The target is an HxlR-type helix-turn-helix domain protein from Bacteroidota, with the sequence: MLNKGGCPKTMLSIRDALEALEGRWKLLILFSLSDGPKRFGQLAKAILGITDKTLSAELKRLETNKLIERTVHATFPPTVVYNITEHGRSLEGVLEGLHYWGLAHRQIVIGKGKFHEGEQ

Its binding site combines helical residues (Phe40, Gly41, Ala44, Lys45, Asp52, Lys53, Ser56), strand residues (Arg70, Val72, Thr79, Val80, Tyr82) and loop residues (Arg39, Phe76, Pro77, Pro78).

The starting design is a 63-residue minibinder: SKYDKVDNKGIEVERLAKEGGERSKRRIREIIRYFQRFIREHPGGADDAKVYLEFAQEILAQM

Its first and third helices and the loop preceding the third face the target. Each variant is compared with the parent sequence, the best design up to that point, and residues below belong to the binder unless assigned to the target. All structures and effects come from computation, not from experiment.

## Variant 1

The predicted change in binding for p.Gly44Ala + p.Phe55Trp is an increase. In the loop, Ala44 trades glycine's backbone hydrogen bond to target Ser56 for packing against target Asp52 and Lys53. In helix 3, Trp55 covers target Phe76, Pro77 and Pro78 as phenylalanine does, but with a larger ring system. Either may contribute, and both are carried forward.

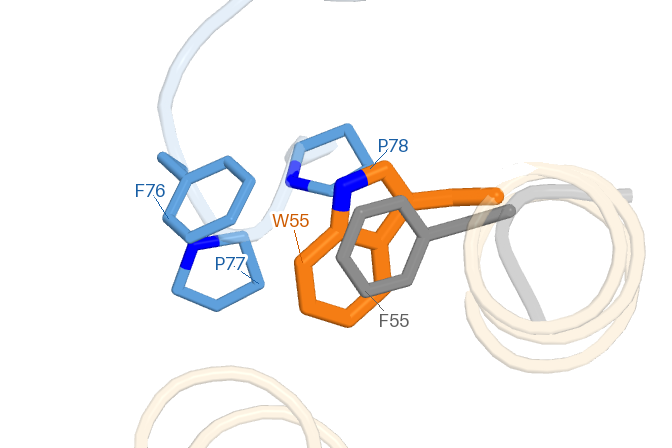
p.Phe55Trp beside target Phe76, Pro77 and Pro78, with the old side chain gray, the new one orange and target residues blue. These views use one predicted model apiece and draw its polar contacts as dashes; some don't hold up in repeat predictions, and the text doesn't count them.

## Variant 2

The p.Tyr3Lys form is predicted to perform far worse than the parent sequence. Tyr3, in helix 1, rests on target Phe40 and Gly41 and hydrogen-bonds to target Asp52. The lysine variant cannot be placed reliably, suggesting that a flexible, charged chain substitutes poorly for this ring.

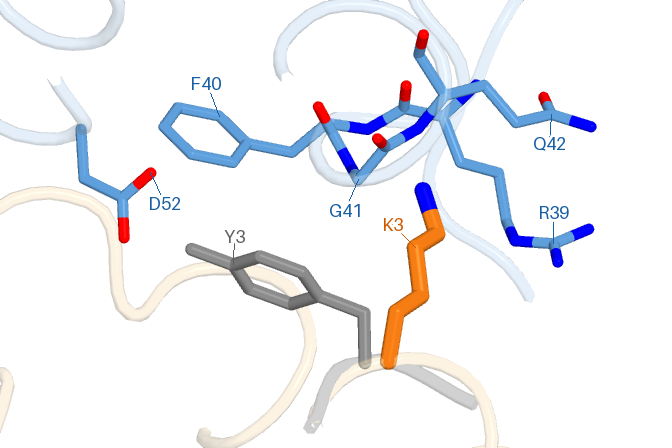
p.Tyr3Lys, laid onto the parent pose, near target Phe40, Gly41 and Asp52.

## Variant 3

With p.Asp47Leu + p.Asp48Pro, the binder is expected to hold the target about as firmly. These helix 3 positions lose salt bridges to target Arg70 and Arg39, respectively. Leu47 packing against target Arg70 and Val80, and a new bridge from Asp4 to target Lys45, may compensate. The parent sequence stands.

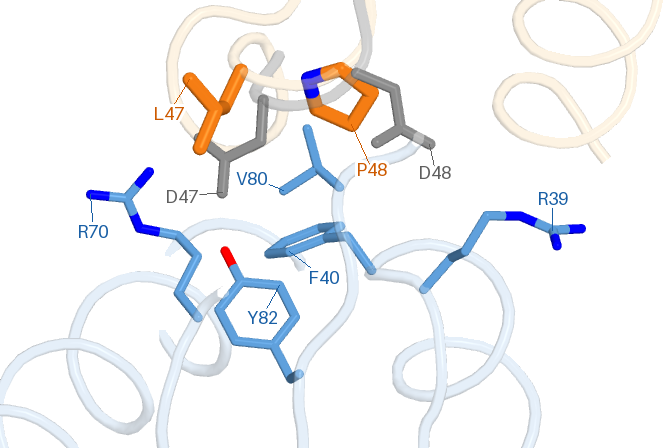
p.Asp47Leu + p.Asp48Pro near target Arg39, Arg70, Val80 and Tyr82.

## Variant 4

If p.Tyr52Leu + p.Trp55Phe is introduced, predicted binding is comparable. Leu52, in helix 3, reaches target Pro77 and Pro78, where tyrosine meets only the former, and Phe55 keeps tryptophan's partners. The added contact may offset the smaller ring, but neither replacement is kept.

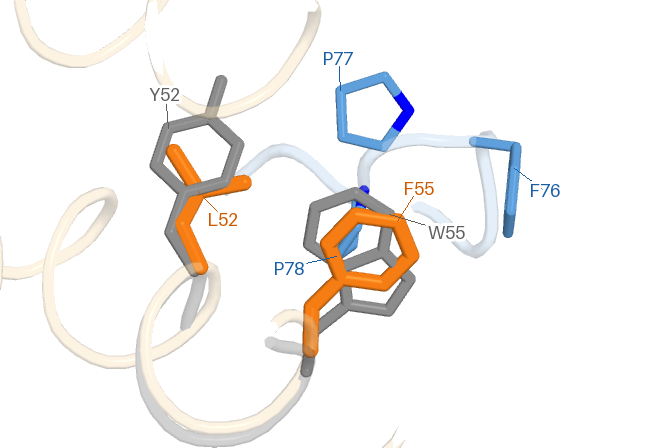
p.Tyr52Leu + p.Trp55Phe beside target Phe76, Pro77 and Pro78.

## Variant 5

In the model, p.Lys2Arg + p.Ala44Glu hurts binding. Arg2 preserves the salt bridge from helix 1 to target Asp52. Glu44 adds contact with target Ser56 but also lies against that aspartate, so charge repulsion is a possible cause.

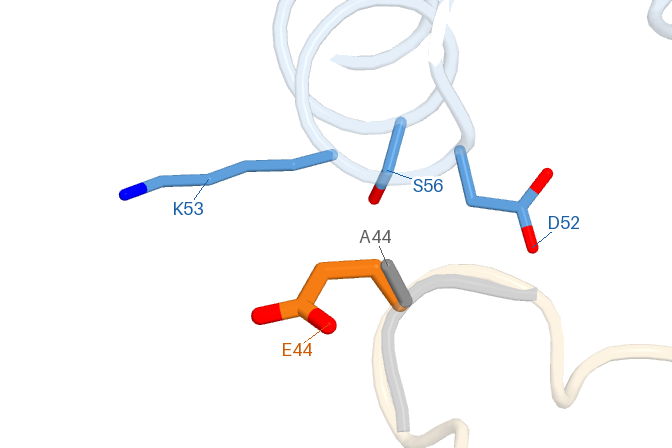
p.Ala44Glu beside target Asp52, Lys53 and Ser56.

## Variant 6

The computed change in binding for p.Ile11Ala is negligible. Ile11, in helix 1, only grazes target Pro77, and alanine makes no persistent contact, so there is apparently little to lose. Isoleucine stays.

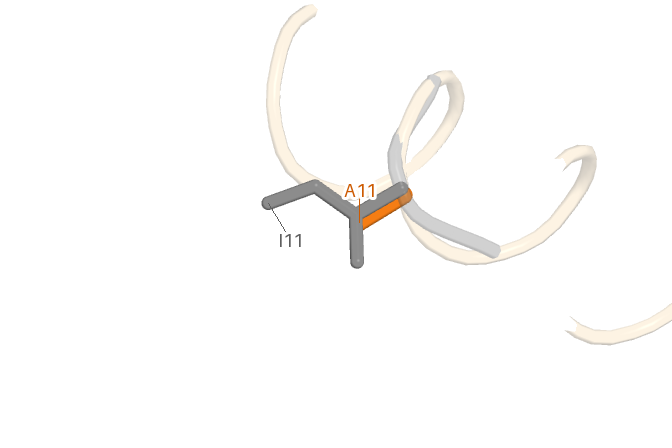
p.Ile11Ala, with no target residue close enough to be drawn.

## Variant 7

Against the target, the p.Gly10Phe + p.Asp48Tyr form is predicted to perform far worse than the parent sequence, and it has no dependable pose. Gly10, in helix 1, lies near target Pro77, where a ring may not fit, while tyrosine cannot reproduce the salt bridge from Asp48 to target Arg39. Either could be responsible.

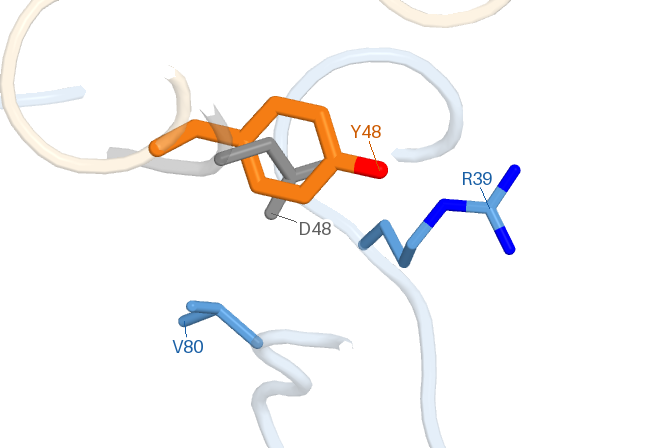
p.Asp48Tyr, laid onto the parent pose, near target Arg39 and Val80.

## Variant 8

With p.Glu14Arg + p.Ala44Gly, the modelled binder holds on about as firmly. Arg14, in helix 1, still meets target Phe76 and Pro77 and adds a hydrogen bond to the former's backbone, while Gly44 loses most packing against target Asp52 and Lys53. The effects may cancel, and neither replacement is retained.

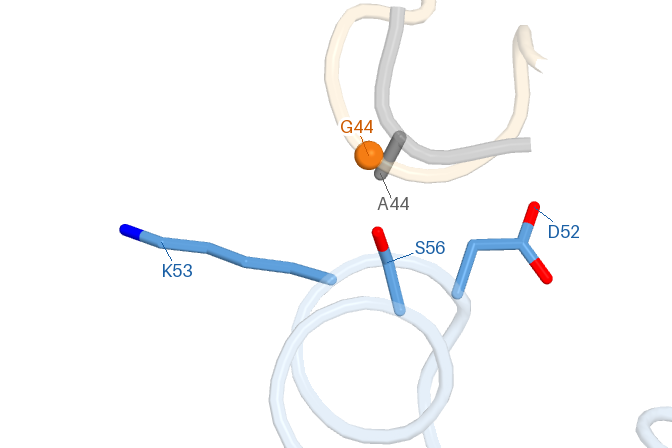
p.Ala44Gly beside target Asp52, Lys53 and Ser56.

## Variant 9

If p.Gly45Leu + p.Val51Tyr is introduced, binding is expected to be much poorer. Loop residue Gly45 skims target Phe40 and Asp52, and Val51 in helix 3 nestles among target Val72, Pro78 and Val80. No reliable complex emerges, plausibly because one or both larger side chains crowd the interface.

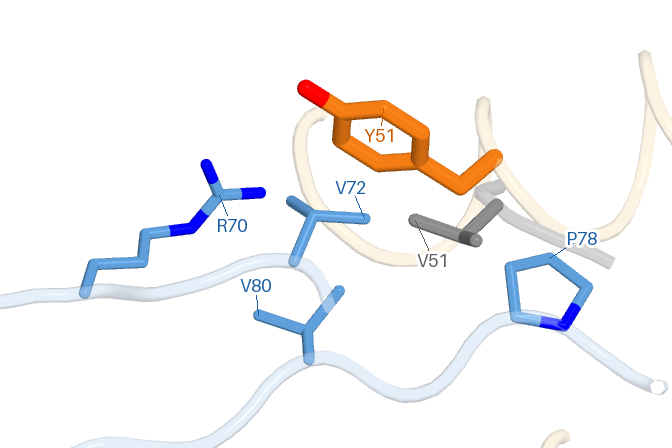
p.Val51Tyr among target Arg70, Val72, Pro78 and Val80.

## Variant 10

In the model, p.Ala44Thr + p.Asp48Ile hurts binding greatly. Thr44 exchanges packing against target Asp52 for a backbone hydrogen bond to target Ser56. Ile48 touches target Val80 but forfeits the bridge to target Arg39, and Asp47 loses its hydrogen bond to target Tyr82. Variant 3 tolerates both losses, so the shape of these β-branched side chains may matter more.

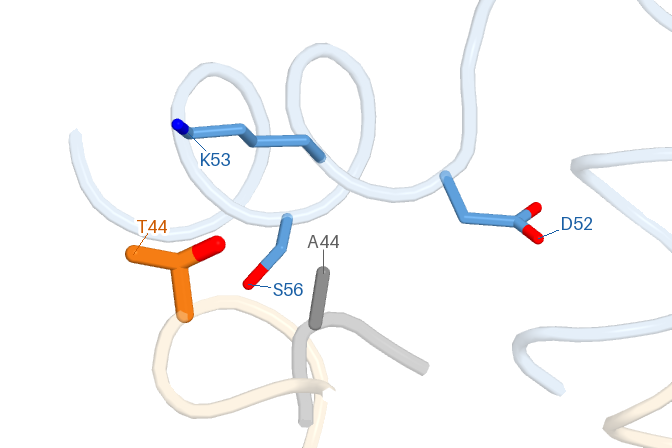
p.Ala44Thr beside target Asp52, Lys53 and Ser56.

## Variant 11

The predicted change in binding for p.Asp7Glu + p.Gly45Ala is an increase. Glu7, in helix 1, keeps the salt bridge to target Arg39 with a longer reach, and Ala45 turns a glancing contact with target Phe40 into packing. The bridge to target Arg70 also passes from Asp47 to Asp48. The contributions cannot be separated, and both replacements enter the parent sequence.

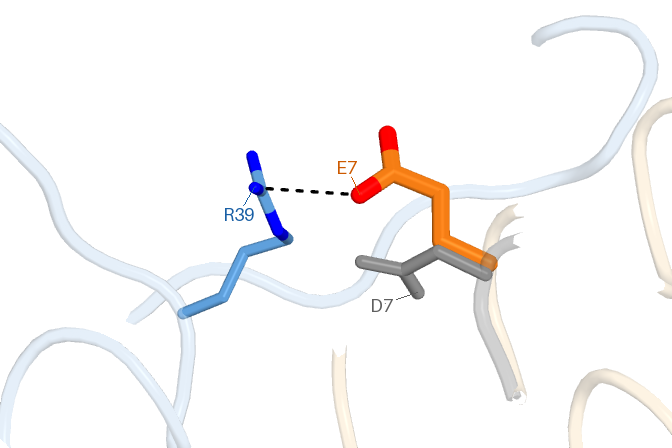
p.Asp7Glu beside target Arg39.

## Variant 12

The p.Glu7Gln + p.Val51Trp form is predicted to perform far worse than the parent sequence, and its placement is uncertain. Gln7 lacks the charge that pairs with target Arg39, and tryptophan probably overfills the space among target Val72, Pro78 and Val80. This echoes variant 9, although neither isolates position 51.

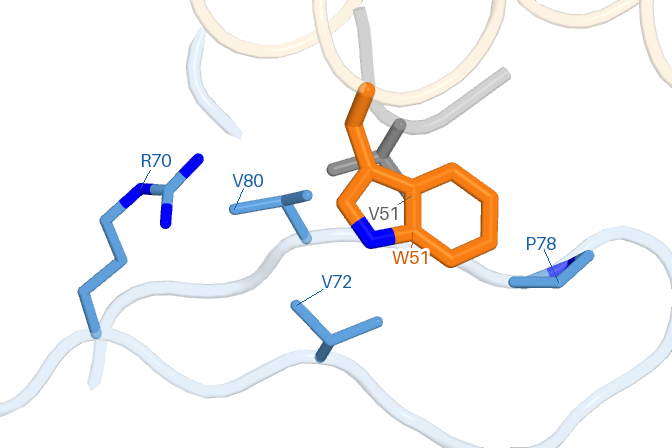
p.Val51Trp among target Arg70, Val72, Pro78 and Val80.

## Variant 13

With p.Ile11Gln + p.Ile59Val, the binder is expected to hold the target about as firmly. Gln11 loosens the contact with target Pro77, while Val59, late in helix 3, still reaches target Phe76. Both positions seem tolerant, and the parent sequence is unchanged.

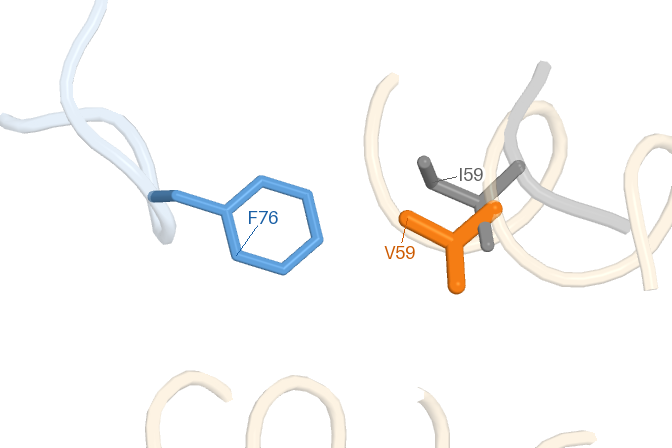
p.Ile59Val beside target Phe76.

## Variant 14

If p.Trp55Phe is made alone, predicted binding is poorer. Phenylalanine still meets target Phe76, Pro77 and Pro78, but Tyr52 loses contact with target Pro77. The broader indole probably covers this nonpolar loop better, which supports a role for Trp55 in variant 1.

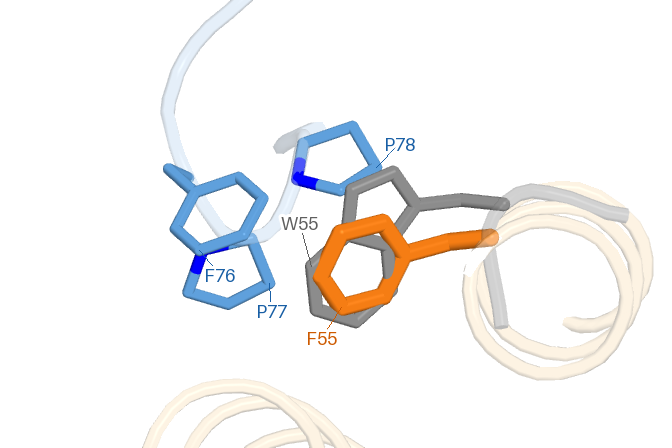
p.Trp55Phe beside target Phe76, Pro77 and Pro78.

## Variant 15

In the model, p.Ile11His + p.Asp48Gln helps binding. His11 lies against target Pro77 as isoleucine does. Gln48 gives up aspartate's bonds to target Arg70 and Tyr82 and hydrogen-bonds to the backbone of target Pro78 and Val80. An amide can both donate and accept hydrogen bonds, which may suit exposed backbone, though its effect is not isolated. Both replacements are carried forward.

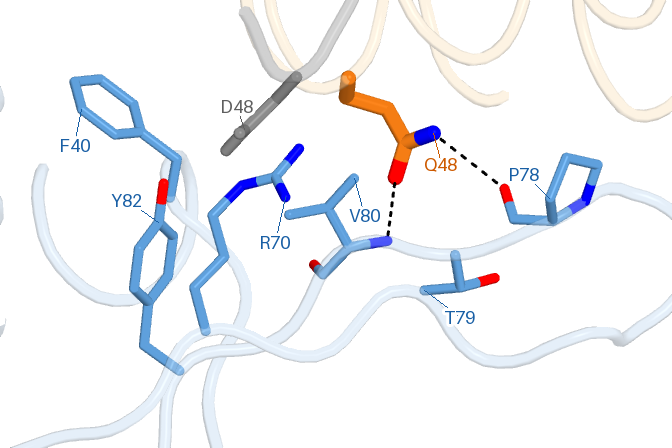
p.Asp48Gln near target Arg70, Pro78, Val80 and Tyr82.

## Variant 16

The computed change in binding for p.Glu14Ala is an increase. Alanine keeps the contact with target Phe76 and loses that with target Pro77, so contacts alone do not explain the gain. Removing a charge beside a nonpolar surface may lower the cost of shedding water. Ala14 is retained.

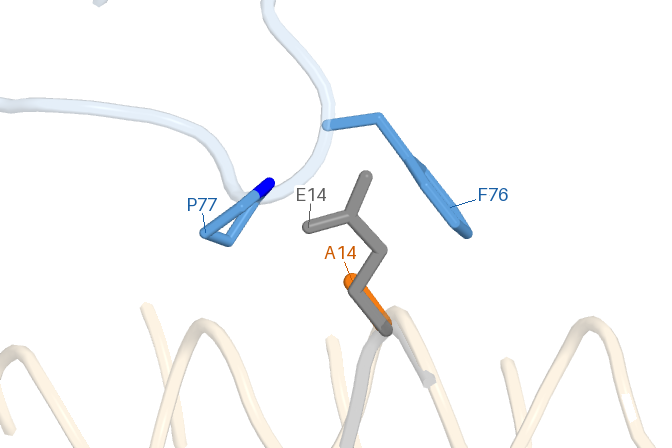
p.Glu14Ala beside target Phe76 and Pro77.

## Variant 17

The p.Trp55Lys form is predicted to perform worse than the parent sequence. Lysine reaches target Phe76 and Pro78 but misses target Pro77. A narrow, charged chain presumably matches these rings less well than a flat aromatic face.

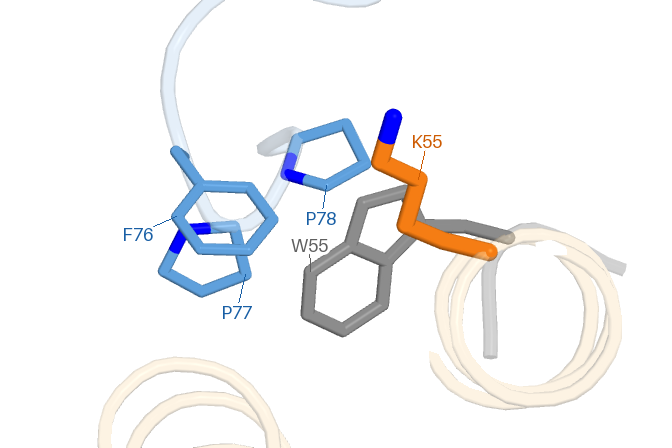
p.Trp55Lys beside target Phe76, Pro77 and Pro78.

## Variant 18

With p.Tyr3Gln + p.Trp55Met, the modelled binder holds on much less firmly. Gln3 stays against target Phe40 and Gly41 but loses target Ala44 and Asp52, including the hydrogen bond. Met55 keeps tryptophan's partners with less surface. Earlier single replacements suggest that both missing rings could matter.

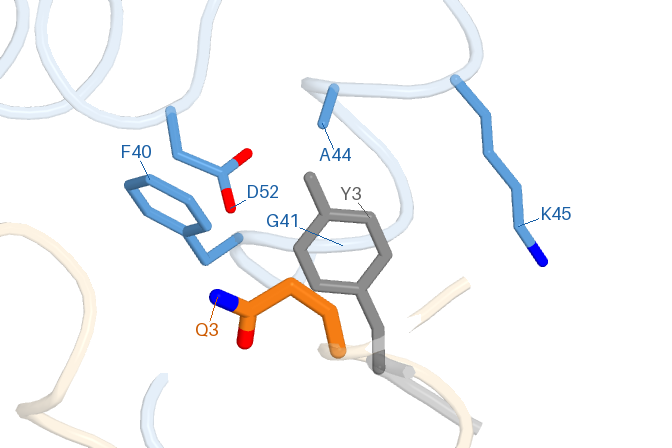
p.Tyr3Gln near target Phe40, Gly41, Ala44 and Asp52.

## Variant 19

If p.Lys2Ser + p.Gln48Tyr is introduced, binding is expected to be far poorer. Ser2 offers target Asp52 a backbone hydrogen bond in place of a salt bridge, and the hydrogen bond from Tyr3 moves to target Ser56. Tyr48 rests against target Phe40 and Val80 without glutamine's bonds to the backbone. Polar losses at either site may account for the decline.

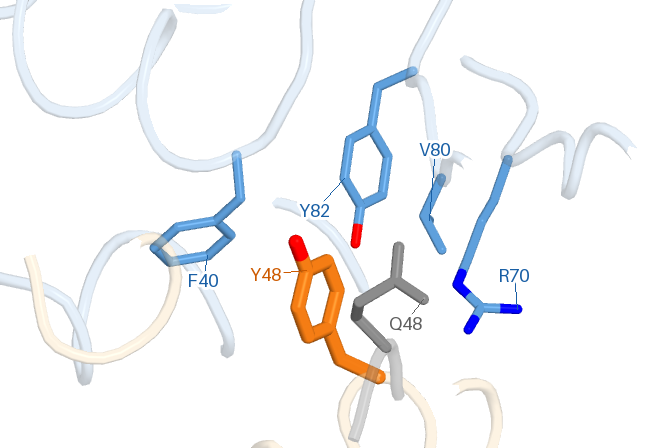
p.Gln48Tyr near target Phe40, Arg70, Val80 and Tyr82, with the parent binder laid onto the new pose.

## The final design and the target's preferences

The best design is variant 16, which carries p.Asp7Glu + p.Ile11His + p.Glu14Ala + p.Gly44Ala + p.Gly45Ala + p.Asp48Gln + p.Phe55Trp. Its interface is modelled with confidence, and it is predicted to bind far better than the starting design.

Its sequence is: SKYDKVENKGHEVARLAKEGGERSKRRIREIIRYFQRFIREHPAAADQAKVYLEWAQEILAQM

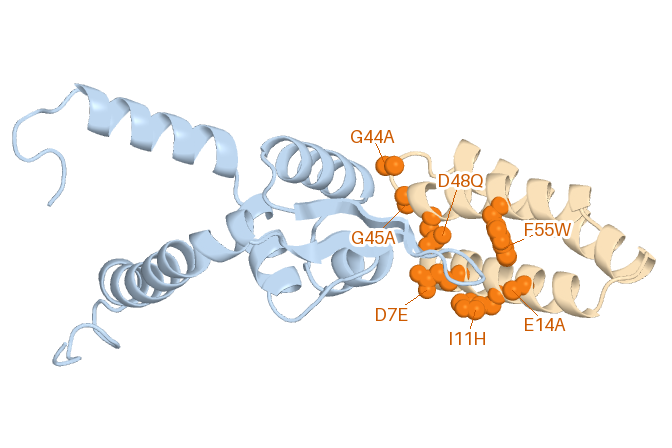
The final complex, with the target pale blue, the binder pale orange and side chains that differ from the start as orange spheres.

The predictions favor two aromatic anchors: Tyr3 against target Phe40, Gly41 and Asp52, and Trp55 across the target loop from Phe76 to Pro78. Beside that loop, alanine is preferred to glutamate at position 14. Single replacements support all three preferences.

Paired replacements suggest, less certainly, a compact hydrophobic residue at 51, alanines at 44 and 45, and glutamine at 48 to bond with the target backbone. The favored designs also keep a positive charge at 2 for target Asp52 and a negative one at 7 for target Arg39, whereas positions 11, 47, 52 and 59 appear more permissive. The predictions argue against replacing either anchor, and disfavor variants with aromatic bulk at 10, 48 or 51 or side chains larger than alanine at 44 or 45.